An aspartate near the end of a helix stands out at this site on the target, an Asp23/Gls24 family envelope stress response protein from a Chloroflexota bacterium. The binder is an antibody Fv, numbered sequentially along each chain.

Target: MSEQLGTVTVAPDVIREIVRQTARAIPGVARMDTFQSPRVNRLLTARAATGIALDLDADLATIDLFIIAEPDAPMLSLGQTLQREIQRAVEDGLGMSVKQINVHIEDVADRFATTPE

Starting design: VH: DVQLQESGPSLVKPSQTLSLTCSVTGDSVSRKRWSWIRKFPGNRLEYMGYVRKDGSLNYNPSLKSRISITRDTSKNQYYLDLNSVTTEDTATYYCANLFGGYWGQGTLVTVSA VL: DIVLTQSPATLSVTPGNSVSLSCRASQSVIILLHWYQQKSHESPRLLIKYASTLNSGIPSRFSGSGSGTDFTLSINSVETEDFGMYFCQQNHSSPFTFGGGTKLEIK

Co-folded model of the target and the binder:
């Protein structure tokens, strides 16, 4: 359900969707880390569903994304590519400013995916 | 209430530079992304380029060698220069801020000898 | 360049009926797809932003849907002031591009 008639230019769910799809398009990202433990703090519910946490201060966004990397991914350059491409997408596509993008590589995808049996 | 108004010549000769001004009221030219868009005969719209809040530019590659977008914060205006025009540049030119949905009323520029 | 293909090119409708206009992108634009209306001798008017968000001041008979490559603008119970050109526009990848338009005309 979209936001009720706010003065906010971009709904948080729109921001999360753009970030999520941009990240998933980058080689080396296997998937978003959508942690769903029942014990997880409910303040992180949007992160649990999407793997993205937002901190919005007016038109300035801090973005935390949580991903599962492919086992072959060059981890340092993957994080830098994610930061660059997500910043471009948010600034160019949504007209927002980005304060900070934090990339959390939480795990590496199934090792069996890289060695056919 | 953001308002945009294009101004400049309605007739330009081939090989000359087309120069247009967009006057902005109700917002600061330094605080938003401001664009130039043109509409050709036959209803084809072309995004020409924009200036970002920090002054950096993005130009349509098809125009990159001919286009210049600048701004003057003291006059709250931004500008389009399109060099070496031909009759193919005949169009209605709009200034716009697409994220707020604000467009000028458009100005027809005809390029003919 | 991302090509936006709008169909149909012309749509004739009797006022009171509902219509859907299609926009297809040559590659994914996620939800960075916007819809504009342009009537003769007027500037474009933003109707829908980010695929489905109704712009302020636009009647609720307008709605948008889709993501990725396939997008639809729907108009419920078309009114006489709705006739004109409709364009989709993407700002996912530079250069930003517009579709070729759909003309909505009275049947």
């Amino acid at each position: 359900m979209s936001e009720q008639l706010g003065t906010v230019t971009v709904a948080p769910d729109v921001i999360r969707e753009i970030v999520r799809q941009t990240a998933r398009a980058i080689p080396g990202v296997a998937r978003m880390d959508t942690f769903q433990s029942p014990r997880v703090n409910r303040l992180l519910t949007a992160r649990a569903a999407t793997g993205i946490a937002l901190d919005l201060d007016a038109d300035l966004a801090t973005i935390d994304l949580f991903i599962i990397a492919e086992p072959d991914a060059p981890m340092l350059s993957l994080g830098q590519t994610l930061q660059r491409e997500i910043q471009r997408a948010v600034e160019d596509g949504l007209g927002m400013s980005v304060k900070q993008i934090n990339v959390h590589i939480e795990d590496v995808a199934d090792r069996f995916a890289t060695t056919p049996e | 209430d953001v308002q945009l108004q294009e101004s400049g010549p309605s007739l330009v000769k081939p090989s000359q530079t087309l120069s247009l001004t967009c006057s902005v009221t109700g917002d600061s030219v330094s605080r938003k992304r401001w664009s130039w868009i043109r509409k050709f005969p036959g209803n084809r719209l072309e995004y020409m380029g924009y200036v970002r809040k920090d002054g950096s530019l993005n130009y349509n590659p098809s125009l990159k060698s001919r286009i210049s977008i600048t701004r003057d914060t003291s006059k709250n205006q931004y500008y389009l220069d399109l060099n070496s025009v031909t009759t193919e540049d005949t169009a209605t030119y709009y200034c716009a801020n697409l994220f707020g949905g604000y467009w000028g009323q458009g100005t027809l520029v005809t390029v003919s000898a | 360049d991302i090509v936006l293909t709008q169909s149909p090119a012309t749509l004739s409708v009797t006022p009171g009926n509902s219509v859907s206009l299609s926009c297809r992108a040559s590659q994914s634009v996620i939800i960075l797809l916007h819809w504009y209306q342009q009537k003769s001798h007027e500037s474009p008017r933003l109707l829908i932003k980010y695929a489905s968000t109704l712009n302020s001041g636009i009647p609720s008979r307008f709605s948008g849907s889709g993501s990725g490559t396939d997008f639809t603008l729907s108009i419920n119970s078309v009114e006489t002031e709705d006739f004109g050109m409709y364009f989709c526009q993407q700002n996912h990848s530079s250069p930003f591009t517009f579709g070729g338009g759909t003309k909505l005309e009275i049947k």

That aspartate, target D92, meets heavy-chain R33, Y50 and R52, while the light chain covers a hydrophobic patch around target V14, I18, G93 and L94. All structures and binding changes here are computed predictions, not measurements. Each round alters the working design, the best so far, and substitutions carry forward only when they improve it.

Does the variant with light-chain Y50L and F96G gain or lose affinity? It is predicted to lose affinity. Light-chain Y50, in CDR-L2, lies against target V10, V14 and L94, and F96, in CDR-L3, grazes target D92. The variant cannot be placed reliably. Removing both rings may cost useful surface, but their effects cannot be separated.

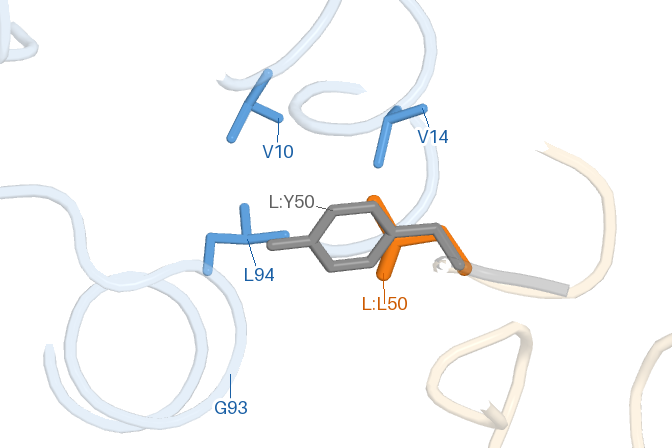
Light-chain Y50L is overlaid on the earlier pose, with the old side chain gray, the new one orange, and target V10, V14, G93 and L94 blue. Here and below, any dashes link polar atoms that lie close in one sampled model; the discussion ignores those that don't recur across predictions.

If the binder carried heavy-chain Y50H with light-chain I30T and L32Y, would binding get stronger? No, predicted binding weakens sharply. Heavy-chain Y50 hydrogen-bonds to target D92, while the two CDR-L1 residues share target I18. No dependable pose emerges. Histidine may miss the hydrogen bond, or the new hydroxyls may suit the hydrophobic patch poorly.

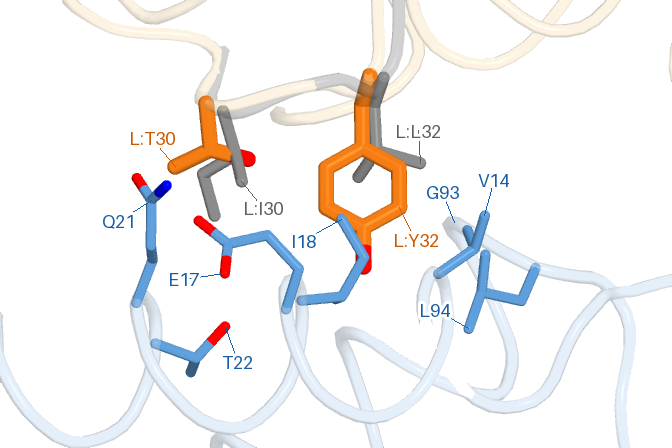
Light-chain L32Y and I30T are overlaid on the earlier pose near target I18, Q21 and G93.

Does light-chain L32F alone undermine what the working design does well? Yes, modelled binding suffers badly. The leucine rests on target I18 and G93. Phenylalanine keeps the hydrophobic character, but its placement is uncertain, so the ring may be hard to accommodate among these particular neighbors.

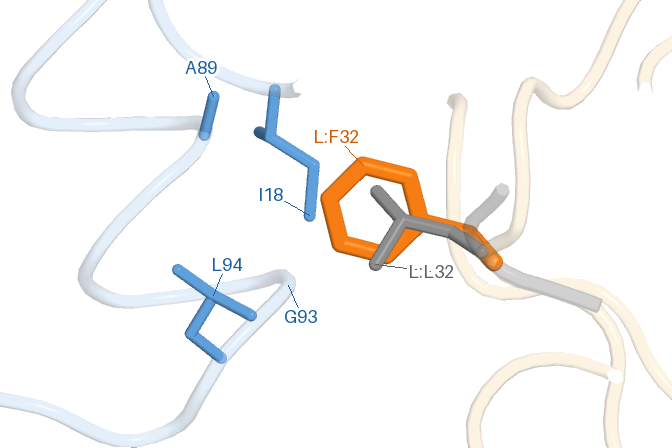
Light-chain L32F appears with target I18, A89, G93 and L94.

Should you expect light-chain H92E to leave binding intact, or change it? Expect it to stay about the same. Histidine and glutamate at this CDR-L3 position both merely brush target R88. The new negative charge forms no salt bridge, and the histidine stays.

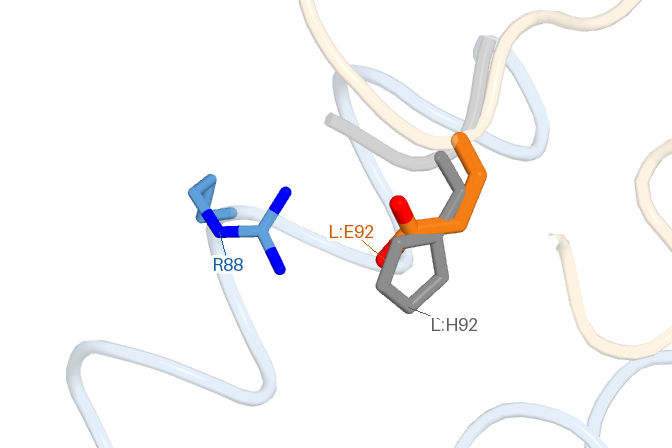
Light-chain H92E appears beside target R88.

Does the heavy-chain R52H variant gain or lose affinity? It loses a great deal of predicted affinity. This CDR-H2 arginine forms a salt bridge with target D92. The variant has no trustworthy pose, but histidine, shorter and mostly neutral, probably cannot supply the same reach and charge.

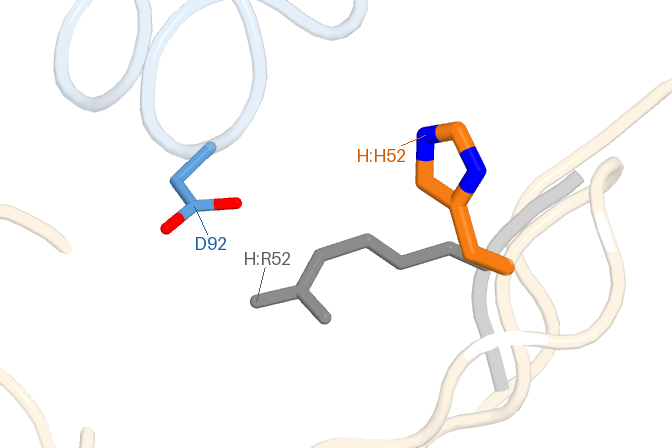
Heavy-chain R52H is overlaid on the earlier pose beside target D92.

With light-chain S28R, K49R and N91D, would binding get stronger? No, it is predicted to become much weaker. Light-chain S28 has no lasting contact and framework K49 only skims target T9, whereas light-chain N91 hydrogen-bonds to the backbone of target G93. The new contacts are unresolved. Aspartate lacks asparagine's hydrogen-bond donor and brings negative charge near target D92, making it a plausible but unproven cause.

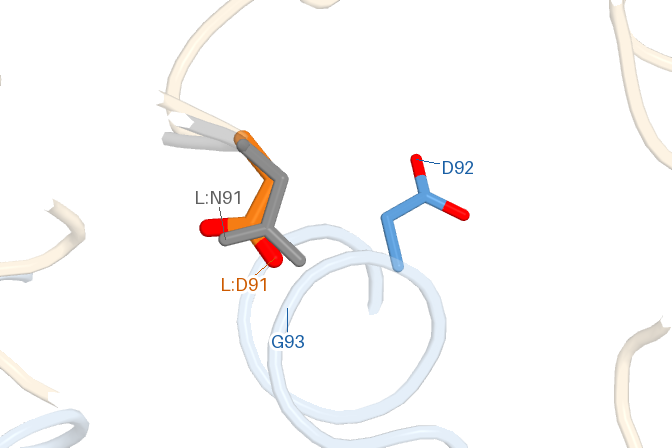
Light-chain N91D is shown with target D92 and G93.

Do heavy-chain F99V and light-chain S93L and F96W undermine the working design? No, they build on its predicted binding, and all three carry forward. In CDR-H3, valine gives up phenylalanine's contacts with target G93, L94 and G95. Light-chain W96 presses against target D92, which the smaller ring only grazed, while light-chain position 93 remains without steady contact.

The pose shifts: heavy-chain Y50 settles against target D92, heavy-chain R52 meets target R88 despite their like charges, and heavy-chain K53 loses its salt bridge to target D59. Closer packing around the target's D92 may outweigh the losses, though no single substitution can claim the gain.

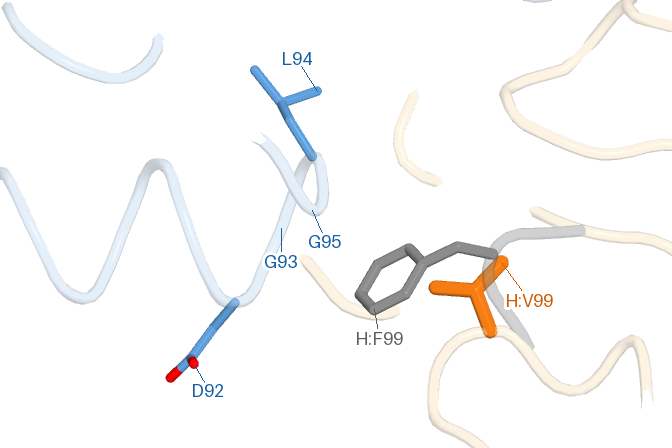
Heavy-chain F99V is shown with target D92, G93, L94 and G95.

Should you expect heavy-chain L98I with light-chain N91I and W96M to leave binding intact? No, the prediction changes greatly for the worse. Heavy-chain L98 hardly reaches target D92, but light-chain N91 now bonds to the backbone of target D92 and G93. Isoleucine's side chain cannot make those bonds, and methionine lacks tryptophan's broad face. Either could matter, and there is no reliable pose to consult.

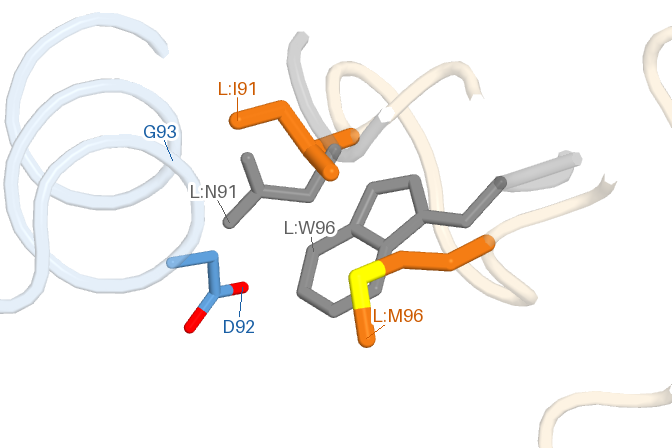
Light-chain N91I and W96M appear with target D92 and G93.

Does the heavy-chain R33Q variant gain or lose affinity? It gains predicted affinity and becomes the working design. Glutamine in CDR-H1 gives up arginine's salt bridge to target E3 but keeps the hydrogen bonds to the backbone of target E91 and D92. As the pose shifts, heavy-chain K53 regains target D59 and bonds to target S97 and the G95 backbone. Heavy-chain R52 leaves target R88, and light-chain N91 loses its bond to target D92. Better charge pairing across the interface may explain the gain.

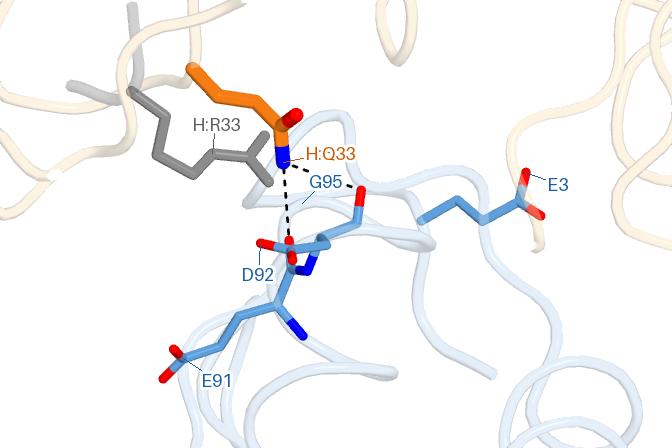
Heavy-chain R33Q is shown with target E3, E91, D92 and G95.

If the binder carried light-chain I30F and I31G, would binding get stronger? No, modelled binding weakens instead. Phenylalanine keeps target Q21 but loses I18, and glycine trades packing on target V14 for glancing contacts. Heavy-chain K53 also loses its bond to target G95, and heavy-chain V99 loses a contact it has picked up with target L94. CDR-L1 seems to cover the helix less well.

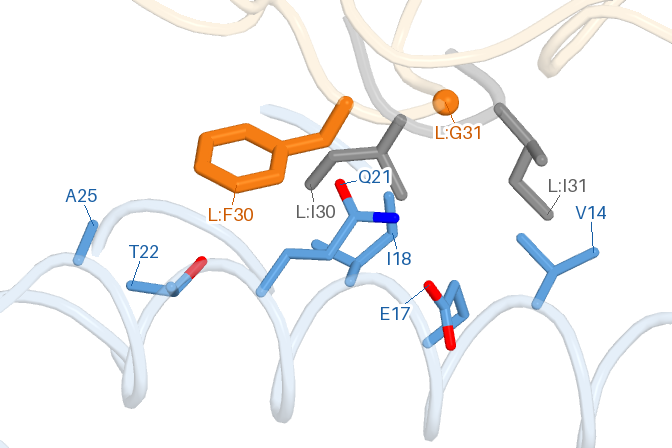
Light-chain I30F and I31G appear with target V14, I18 and Q21.

Do light-chain I31L and L32F undermine the working design? No, they improve its predicted binding, and both are kept. Light-chain position 31 moves from target V14 to E17 and I18, while the phenylalanine adds target A89 to I18 and G93. The pose shifts, and light-chain Y50 exchanges target V14 for I18 and G93. The same L32F is very costly in the starting design, so its value appears to depend on the neighboring leucine, the substitutions kept since, or both.

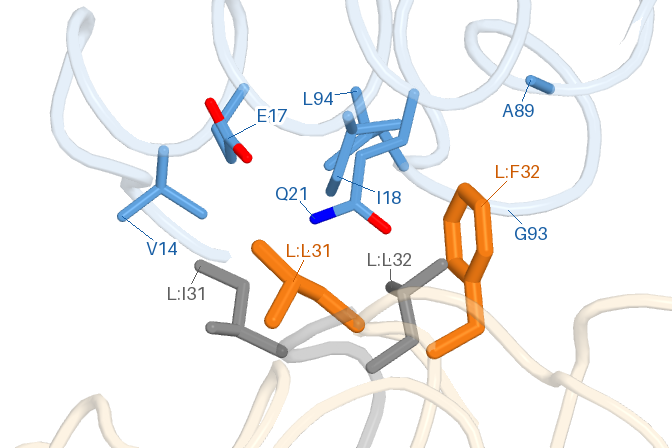
Light-chain I31L and L32F are shown with target E17, I18, A89 and G93.

Should you expect heavy-chain N97T and V99I with light-chain I30D to change binding? Yes, expect it to be far worse. Heavy-chain N97 has no stable contact, heavy-chain V99 sits against target L94 and G95, and light-chain I30 lies on target Q21 and T22. The variant's placement is uncertain. Putting a charge at a packing position may be costly, though the CDR-H3 substitutions could also contribute.

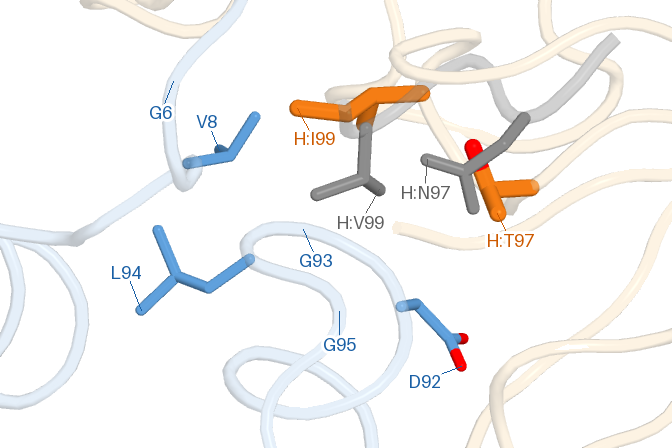
Heavy-chain V99I and N97T appear with target D92, L94 and G95.

Does the variant with heavy-chain G100Y and light-chain F32V gain or lose affinity? It is predicted to lose affinity. Where glycine only skims target G6 and V8, tyrosine rests on target T7 and bonds to its backbone. Valine, however, loses target A89 and G93, and light-chain L31 slips off target I18. Light-chain Y50 and N91 recover earlier contacts, but the gains apparently do not repay the lost packing.

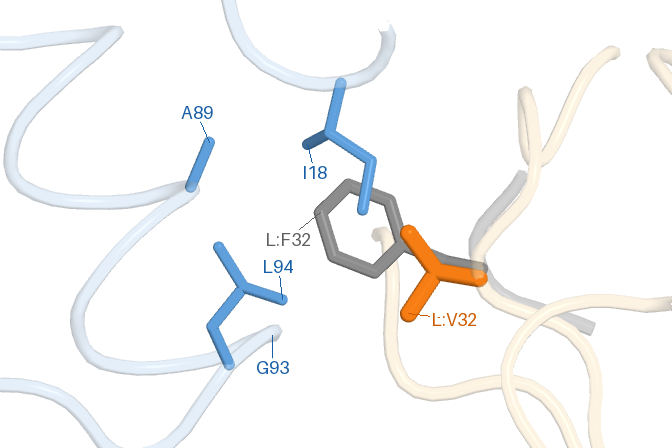
Light-chain F32V is shown with target I18, A89, G93 and L94.

With light-chain S56I, would binding get stronger? No, computed binding stays about the same, so serine remains. This CDR-L2 serine just brushes target Q4, and isoleucine finds no steady partner. Although the pose shifts, the position seems peripheral.

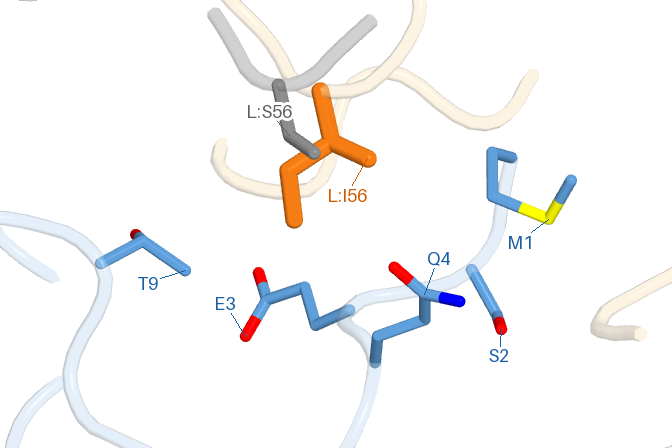
Light-chain S56I appears with target S2, E3, Q4 and T9.

Do light-chain L31V, Y50F and T53S undermine the working design? Yes, predicted binding falls steeply, and no pose is dependable. Each substitution trims a side chain: leucine touching target E17 and I18, tyrosine bonding to the target G93 backbone, and threonine grazing target V14. The missing tyrosine hydroxyl is a reasonable suspect, but it is not tested alone.

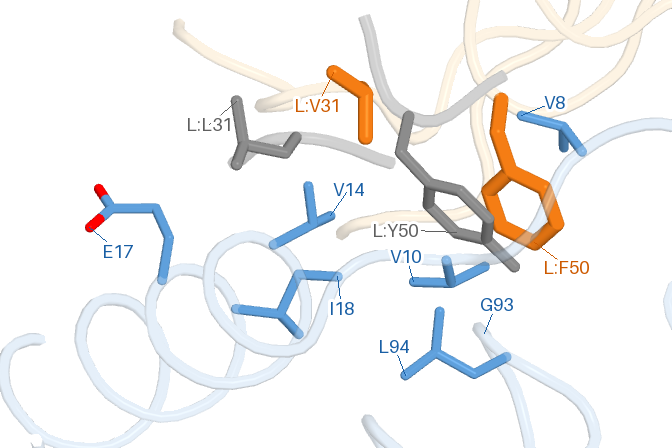
Light-chain Y50F and L31V are shown with target V10, E17, I18, G93 and L94.

The best design carries heavy-chain R33Q and F99V with light-chain I31L, L32F, S93L and F96W. It is predicted to bind far better than the starting design, with a confidently modelled interface.

Final design: VH: DVQLQESGPSLVKPSQTLSLTCSVTGDSVSRKQWSWIRKFPGNRLEYMGYVRKDGSLNYNPSLKSRISITRDTSKNQYYLDLNSVTTEDTATYYCANLVGGYWGQGTLVTVSA VL: DIVLTQSPATLSVTPGNSVSLSCRASQSVILFLHWYQQKSHESPRLLIKYASTLNSGIPSRFSGSGSGTDFTLSINSVETEDFGMYFCQQNHLSPWTFGGGTKLEIK

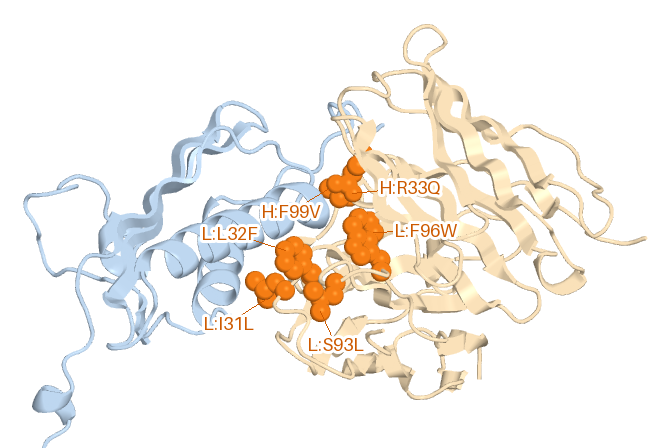
The final complex shows the target in pale blue and the binder in pale orange, with side chains that differ from the start as orange spheres.

The predictions favor a binder that surrounds target D92 with a long cation at heavy-chain 52, a hydrogen-bonding tyrosine at heavy-chain 50 and a broad ring at light-chain 96. The target backbone from E91 to G95 calls for hydrogen-bonding partners, supplied by heavy-chain Q33 and K53 and light-chain Y50 and N91. The lysine also pairs with target D59, while neutral glutamine does better than arginine at heavy-chain 33.

Around target I18 and L94, the predictions favor hydrophobic cover: aliphatic side chains at light-chain 30 and 31 and heavy-chain 99, the ring of light-chain Y50, and phenylalanine at light-chain 32 when the surrounding design suits it. They argue against histidine at heavy-chain 52 and, less certainly because those substitutions come in groups, against stripping hydrogen-bond donors, shrinking the light-chain packing residues or making them polar.